An arginine on a helix stands out in the site that this nanobody is modelled to cover, a positive charge beside a mostly hydrophobic patch of helix and strand. The target is a SnoaL-like domain-containing protein from Actinomycetes. All structures and binding outcomes here are computed rather than measured, and may be mistaken.

Target sequence: MTITDIPTELHFEVELFYARQQHLLDGGDIPGFTAAFTEDAVFAVRPAALLTGRQAIGEAMSGLVARFAADGITRHHWFGMRHLTHTADGALRVVYYAMVSHTAADGSVTREPSSVVVDELVRAGDGGLLVASRTITPDTVPG

Starting nanobody: EVQLVESGGGLVQAGGSLRLSCVASGIKGGIVNMAWYRQPPGNERDWVATIWSKTPNYADSVKGRFTVSRDNAKNTLYLQMNSLEPEDTATYYCWDFGLNIWGQGTLVTVSS

In silico complex, binder last:
Amino acid sequence: MTITDIPTELHFEVELFYARQQHLLDGGDIPGFTAAFTEDAVFAVRPAALLTGRQAIGEAMSGLVARFAADGITRHHWFGMRHLTHTADGALRVVYYAMVSHTAADGSVTREPSSVVVDELVRAGDGGLLVASRTITPDTVPG
Amino acid sequence: EVQLVESGGGLVQAGGSLRLSCVASGIKGGIVNMAWYRQPPGNERDWVATIWSKTPNYADSVKGRFTVSRDNAKNTLYLQMNSLEPEDTATYYCWDFGLNIWGQGTLVTVSS
């Protein structure tokens, strides 16, 4: 079934969007990172961390950046295996795998648990992509 | 390394109150984004409350009865539980979102 395939140009646009957004976050540009979300965006980490709106997302990310800076930890986000589909309401649904590496001051490397992420992307008035929702589900279950 | 240790659980009569503590060690930058979960006997862990940045969020079943707070000078997360019901019986765990680490849990038993 290929009649609803996502065009190659859209795949490329999405790849550039994610690369830009995550380089902004990893470089500490929280305003740049949050500008890639809609004003009322939902950011969730299952099973139950939930933020609504750019301001809340920015404050939470600023807190994490400050925490890891104080601990001397460098974080890089690694997103891959993006699967794109159109939603019934015209948004773009992106399912992908995410890992975040932690490099300590002594050079040792650890990672946060890997996750499956589901984003819904929409178009801004200027045609650029924005994240309307991001839902992160870590692969591990506590217990 | 970072460790989380919960305390304050116990046996309480319905209508009573308890305050749980979760002490974090090994953190230089303070606790920022933390949550409480609970696991009723024989069930999966259920979300109870999150404090993310400055904003607390609560599961509907505990809204108005439970309050999450933190004291960064002590690296401690709190859960104040009022008007306890038998359905609140569970092992309560704290969770650090950024590191995905859990404490060992503290048992709360609410008798009718």

Numbering is sequential along each chain, with no antibody scheme. In the starting model, that arginine, the target's Arg67, forms a salt bridge with Asp96 in the binder's CDR3. The CDR1 backbone hydrogen-bonds to the target's Asp71, while CDR2 sets Trp52 between the target's strands and helix. Framework residues reach the target's Pro47, Ala48 and Pro142. Each round mutates the best design so far and is judged against it.

## Round 1: positions 53 and 98

Ser53→Lys/Gly98→Tyr underperforms the starting design by a wide margin in silico. Originally, Ser53 in CDR2 rests against the target's Glu59, and Gly98 in CDR3 grazes its Leu64 and Glu112. The variant cannot be placed reliably on the target. A tyrosine may be too bulky here, but its effect cannot be separated from the lysine's. Both are dropped.

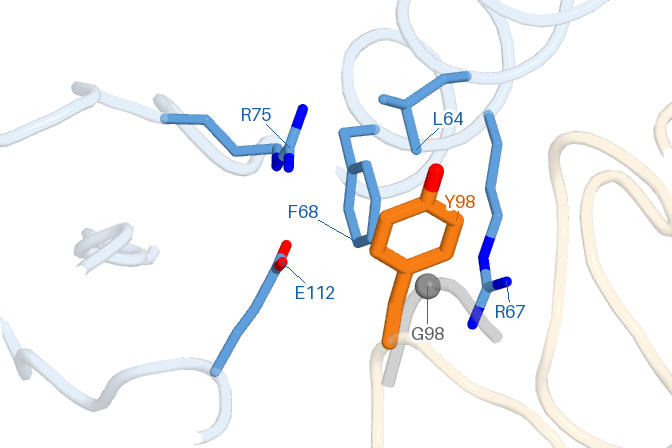
Gly98→Tyr, with the old residue in gray, the new one in orange and target residues, including Leu64, Arg67 and Phe68, in blue. In every panel, a dashed line is a polar contact in that particular model; the text counts only contacts that most of the models share.

## Round 2: positions 53 and 96

With Ser53→Thr/Asp96→Tyr, the design underperforms heavily in silico and is discarded. No dependable binding arrangement emerges. Threonine adds only a methyl group near the target's Glu59, whereas tyrosine removes the charge that pairs with its Arg67. The latter is the likelier cause, though this pair cannot establish it.

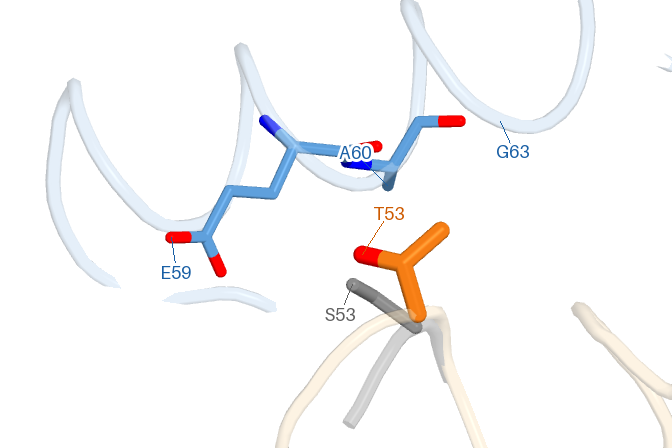
Ser53→Thr, with the variant overlaid on the earlier pose, beside the target's Glu59, Ala60 and Gly63.

## Round 3: position 29

Gly29→Trp greatly underperforms in silico, so the starting design stays. Gly29 in CDR1 hydrogen-bonds through its backbone to the target's Asp71, and with tryptophan the model finds no convincing fit. The large ring may crowd the helix, or the loop may need a backbone shape that glycine adopts most easily.

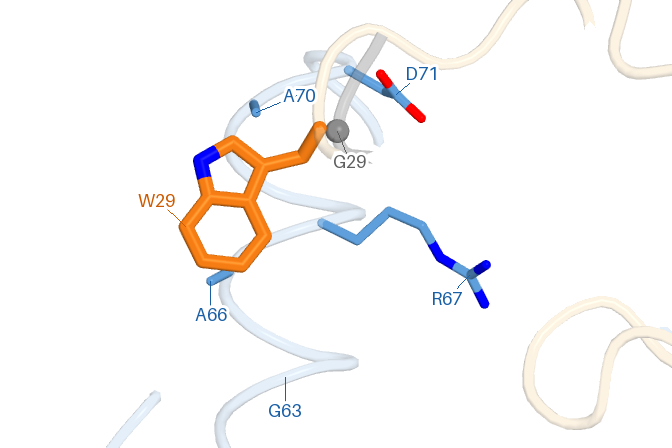
Gly29→Trp near the target's Ala66, Arg67, Ala70 and Asp71.

## Round 4: positions 28 and 52

Lys28→Ile/Trp52→Phe performs on a par with the starting design in silico and is not kept. In CDR1, isoleucine loses lysine's packing against the target's Asp71 but retains the backbone hydrogen bond, which needs no particular side chain. In CDR2, the smaller ring still meets the target's Ala49, Leu51 and Ala60, though no longer Phe43. The mutations could each be neutral, or they could cancel.

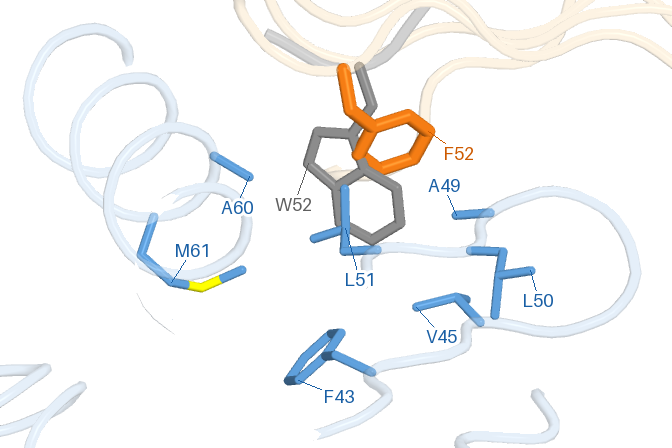
Trp52→Phe among the target's Phe43, Ala49, Leu51 and Ala60.

## Round 5: position 98

Gly98→Pro outperforms the starting design in silico and gives the new best design so far. Where glycine only skims the surface, proline packs against the target's Phe68. The binder's Ser53 also shifts its contact from the target's Glu59 to Ala60. Proline offers a compact nonpolar ring to an aromatic partner and restricts the backbone, so both packing and a steadier CDR3 may contribute.

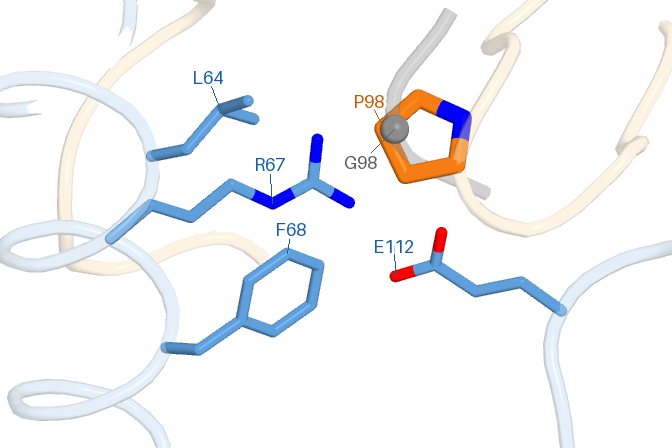
Gly98→Pro beside the target's Leu64, Arg67, Phe68 and Glu112.

## Round 6: position 52

Made alone on the Pro98 design, Trp52→Phe outperforms it in silico and is carried forward. Both rings touch the target's Phe43, Ala49, Leu51 and Ala60. Phenylalanine gives up Val45 and Met61 and gains Leu64, perhaps settling more comfortably between strand and helix.

The same mutation brings no gain in round 4, where Ile28 is present and Pro98 absent. Either difference could account for that, so a neutral pair is worth taking apart.

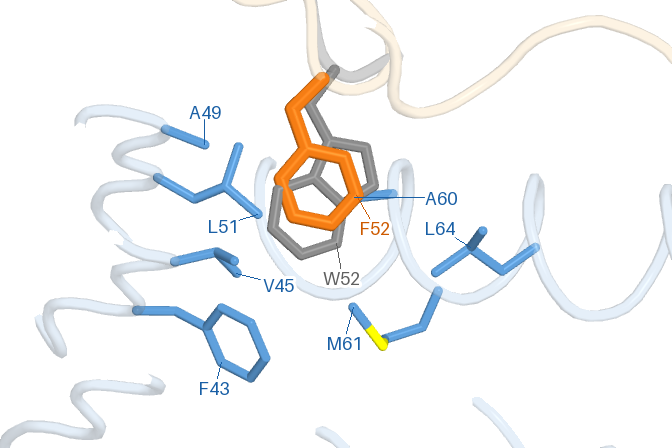
Trp52→Phe with the target's Phe43, Val45, Ala49, Leu51, Ala60, Met61 and Leu64.

## Round 7: positions 32 and 98

Val32→Ser/Pro98→Ala sharply underperforms the best design so far in silico and is rejected. Val32 in CDR1 lies against the target's Gly63, Leu64 and Arg67, but the small, polar serine only brushes the last two. Ala98 loses proline's contact with the target's Phe68 and scarcely reaches Glu112. The binder's Lys28 and Thr55 also part from the target's Ala70 and Leu51, respectively. Both mutations take nonpolar surface off the helix, and either could drive the loss.

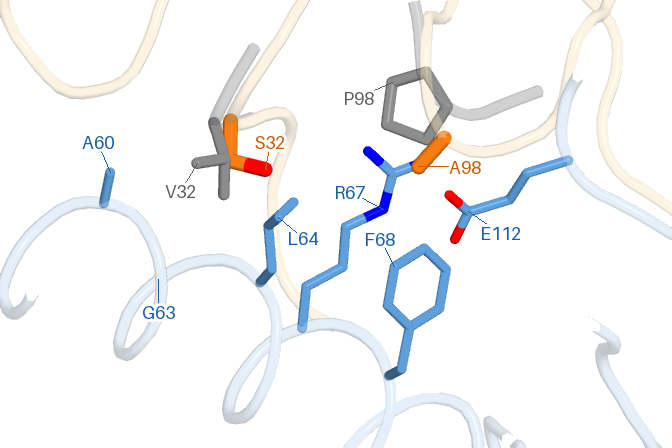
Val32→Ser/Pro98→Ala facing the target's Gly63, Leu64, Arg67 and Phe68.

## Round 8: position 57

Asn57→Ala makes little difference in silico, and asparagine stays. This CDR2 position keeps touching the target's Ala48 but loses its hydrogen bond to the backbone of Leu50. Elsewhere, the binder's Phe52 gains the target's Val45, while Val32 loses Arg67 and Thr55 loses Leu51. The hydrogen bond seems dispensable, perhaps because water can replace it.

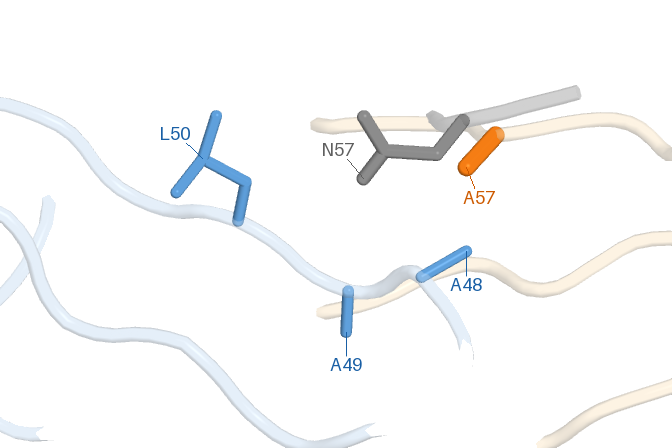
Asn57→Ala next to the target's Ala48, Ala49 and Leu50.

## Round 9: positions 52 and 96

Phe52→Tyr/Asp96→Ser underperforms severely in silico and is set aside. Without a trustworthy model of this complex, only the old contacts offer clues. Tyrosine would bring a hydroxyl among the target's nonpolar Phe43, Leu51 and Leu64, and serine cannot form the salt bridge to its Arg67. Either could be costly.

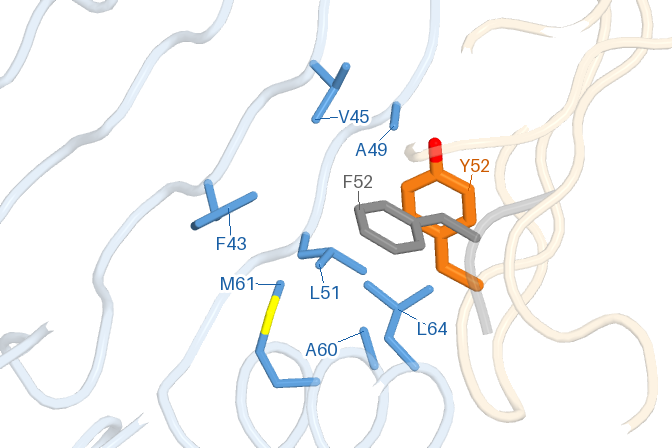
Phe52→Tyr amid the target's Phe43, Ala49, Leu51, Ala60 and Leu64.

## Round 10: position 29

In silico, Gly29→Val underperforms the best design so far, and glycine is retained. Valine packs against the target's Arg67 and Ala70, but the backbone hydrogen bond to Asp71 disappears, as does the contact of the binder's Thr55 with the target's Leu51. Together with round 3, this suggests that a bulky side chain here disturbs the loop's approach to the helix, at a cost that added packing does not repay.

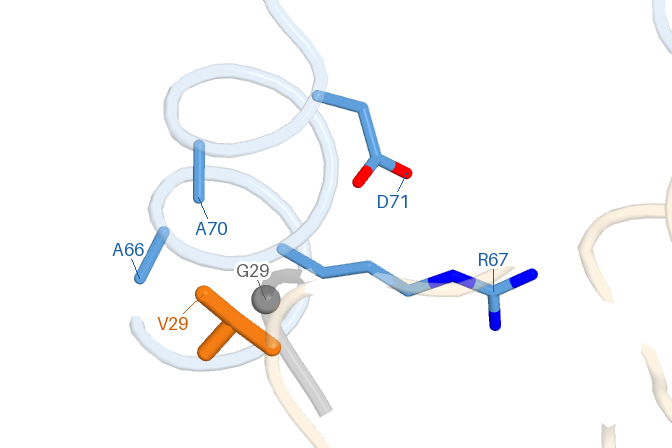
Gly29→Val alongside the target's Ala66, Arg67, Ala70 and Asp71.

## Round 11: position 54

Lys54→Arg comes out level with the best design so far in silico and is not adopted. Either side chain at this CDR2 position makes only glancing contact with the target's Glu59. Exchanging one long, positive residue for another probably changes little at such a loose contact.

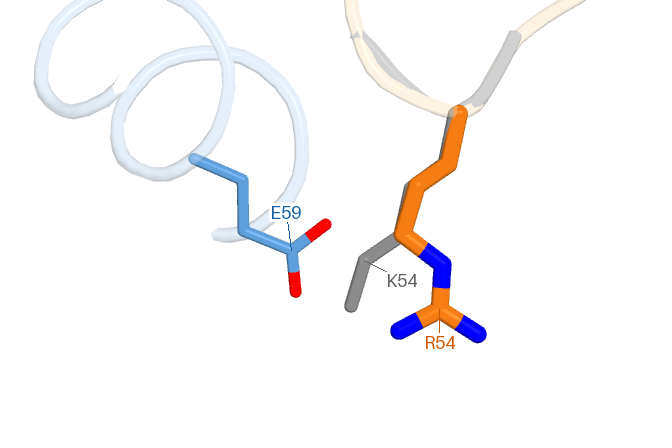
Lys54→Arg near the target's Glu59.

## Round 12: position 96

Asp96→Tyr, now on its own, underperforms drastically in silico, so aspartate remains. A small acid paired with the target's Arg67 becomes a large neutral ring, and the nanobody no longer docks convincingly. This supports the suspicion from round 2 and fits round 9, although lost charge and added bulk could both play a part.

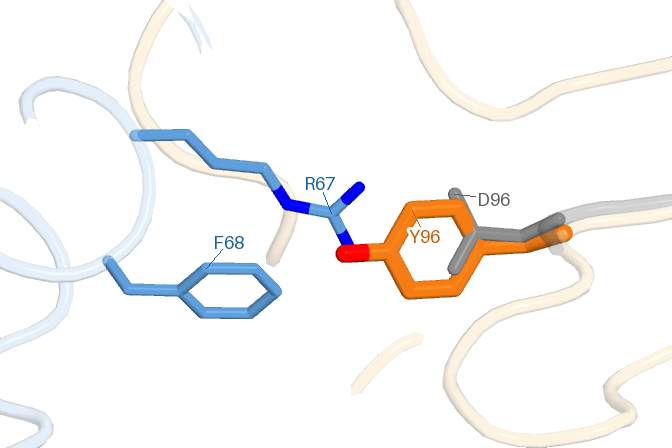
Asp96→Tyr, with the variant superimposed on the earlier pose, beside the target's Arg67 and Phe68.

## Round 13: position 99

Leu99→Val roughly matches the best design so far in silico, leaving leucine in place. Both CDR3 residues lean on the target's Phe68, so a shorter aliphatic side chain appears sufficient. The binder's Thr50 gains packing and a hydrogen bond to the backbone at the target's Ala48, with no evident net benefit.

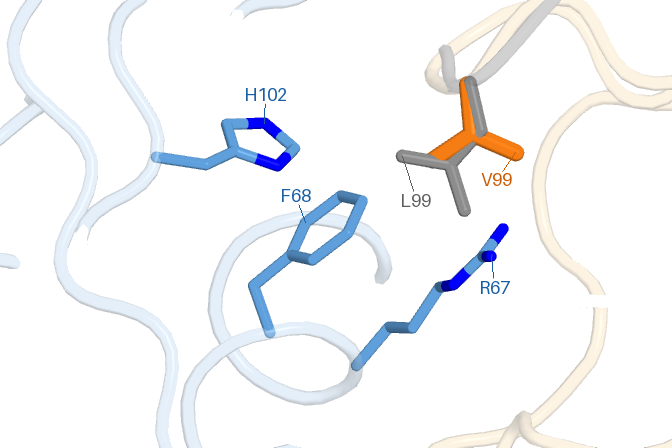
Leu99→Val with the target's Arg67, Phe68 and His102.

## Round 14: position 57

Asn57→Tyr neither outperforms nor underperforms in silico, and is not carried forward. Tyrosine preserves the hydrogen bond to the target's Leu50 backbone and extends the packing from Ala48 to Ala49 and Leu50, while the binder's Thr55 leaves the target's Leu51. Since alanine, asparagine and tyrosine fare alike, this position seems tolerant of size. More contact need not mean better predicted binding.

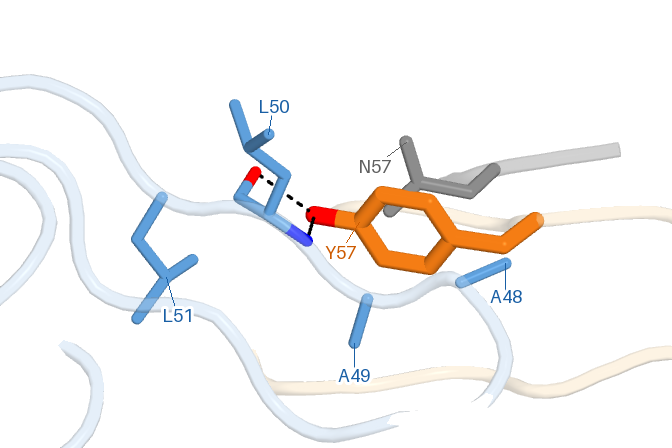
Asn57→Tyr along the target's Ala48, Ala49, Leu50 and Leu51.

## Round 15: position 50

Thr50→Met leaves performance in silico essentially unchanged, and threonine is kept. Both side chains at this CDR2 position contact the target's Ala49. The binder's Lys54 gains a salt bridge to the target's Glu59, and Thr55 again slips off Leu51. These shifts may balance or may simply matter little.

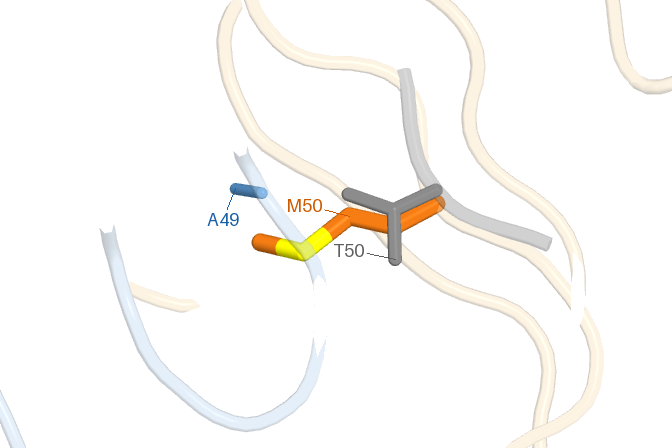
Thr50→Met beside the target's Ala49.

## Round 16: positions 33 and 100

Asn33→Phe/Asn100→Asp outperforms the best design so far by a large margin in silico and replaces it. Asn33 in CDR1 has no consistent partner, whereas phenylalanine reaches the target's Val45 and Ala49. In CDR3, Asp100 stays against the target's Pro113 but loses Thr140. The binder's Thr50 gains packing and a hydrogen bond to the backbone at the target's Ala48, Asn57 gains Ala49, and Phe52 loses Phe43.

Covering nonpolar strand residues with an aromatic ring is an appealing explanation. However, neither mutation is tested alone, so the credit belongs to the pair.

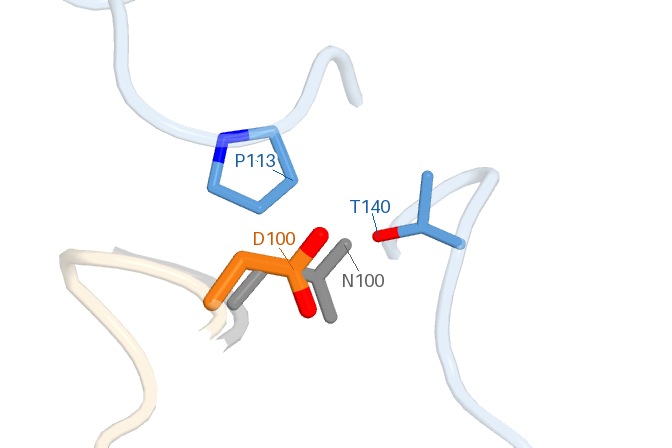
Asn100→Asp near the target's Pro113 and Thr140.

## Round 17: positions 33 and 53

Phe33→Tyr/Ser53→Gly underperforms the updated design in silico and is dropped. Tyr33 retains the target's Ala49 but loses Val45, and Gly53 hardly reaches Ala60, where serine sits snugly. The binder's Phe52 picks up the target's Met61. The hydroxyl may suit the nonpolar patch poorly, or glycine may loosen CDR2.

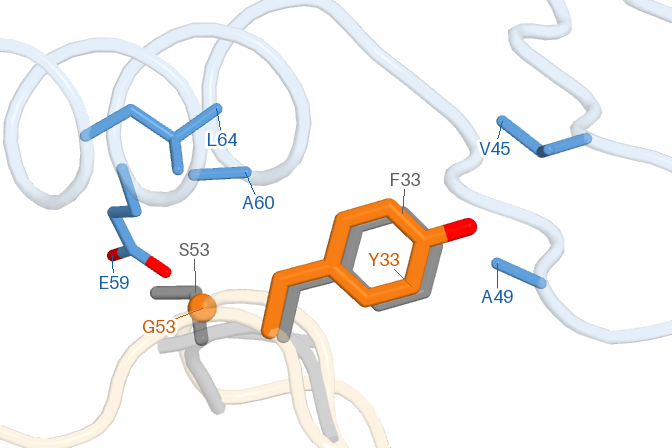
Phe33→Tyr/Ser53→Gly with the target's Val45, Ala49, Glu59 and Ala60.

## Round 18: positions 30 and 98

The Gly30→Arg/Pro98→Gly variant underperforms in silico, and neither mutation is kept. Position 30 in CDR1 only grazes the target's Arg67, before and after. Gly98 trades firm packing on the target's Phe68 for faint contacts with Phe68, His102, Arg111 and Glu112. The binder's Phe52 and Phe97 gain the target's Phe43 and Pro113, respectively. Undoing round 5 plausibly explains the decline, though repulsion between the arginines could contribute.

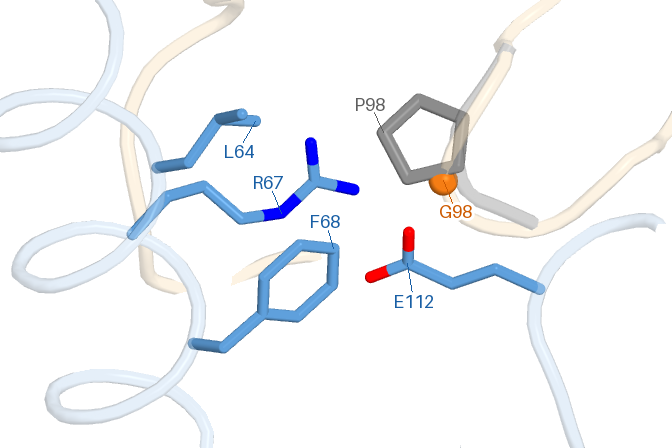
Pro98→Gly beside the target's Leu64, Arg67, Phe68 and Glu112.

## The final design and what the target favors

The best design overall comes from round 16 and carries Asn33→Phe/Trp52→Phe/Gly98→Pro/Asn100→Asp. It far outperforms the starting nanobody in silico, and its interface is predicted with confidence.

Final sequence: EVQLVESGGGLVQAGGSLRLSCVASGIKGGIVFMAWYRQPPGNERDWVATIFSKTPNYADSVKGRFTVSRDNAKNTLYLQMNSLEPEDTATYYCWDFPLDIWGQGTLVTVSS

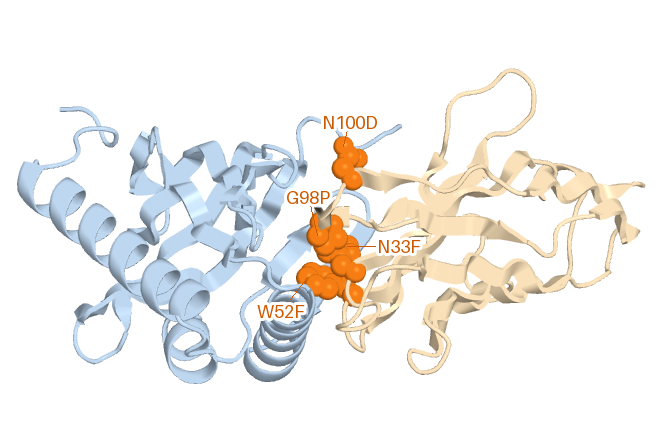
The final complex, with the target in pale blue, the binder in pale orange and the side chains that differ from the start as orange spheres.

Along the target's helix, the predictions favor an acid supported by compact nonpolar residues. The binder's Asp96 pairs with the target's Arg67, and every variant lacking it fares far worse. Val32 covers the target's Gly63, Leu64 and Arg67, while Pro98 and either leucine or valine at 99 meet its Phe68. Glycine is preferred at binder position 29, where the CDR1 backbone approaches the target's Asp71.

Toward the strands, the predictions favor plain aromatic rings. The binder's Phe52 fits among the target's Ala49, Leu51, Ala60 and Leu64, and is preferred to tryptophan in the Pro98 design. Phe33 covers the target's Val45 and Ala49 and is favored together with Asp100, which lies against its Pro113. Binder positions 50, 54 and 57 accept the substitutions tried without improving. Tyr37, Trp47, Trp95, Phe97 and Trp102 add further binder contacts but remain untested.

The predictions argue against giving up Asp96, putting bulk at position 29 or returning Pro98 to glycine. Less firmly, since the evidence comes from paired mutations, they also discourage a small polar residue at 32 and a hydroxyl on the ring at 33 or 52.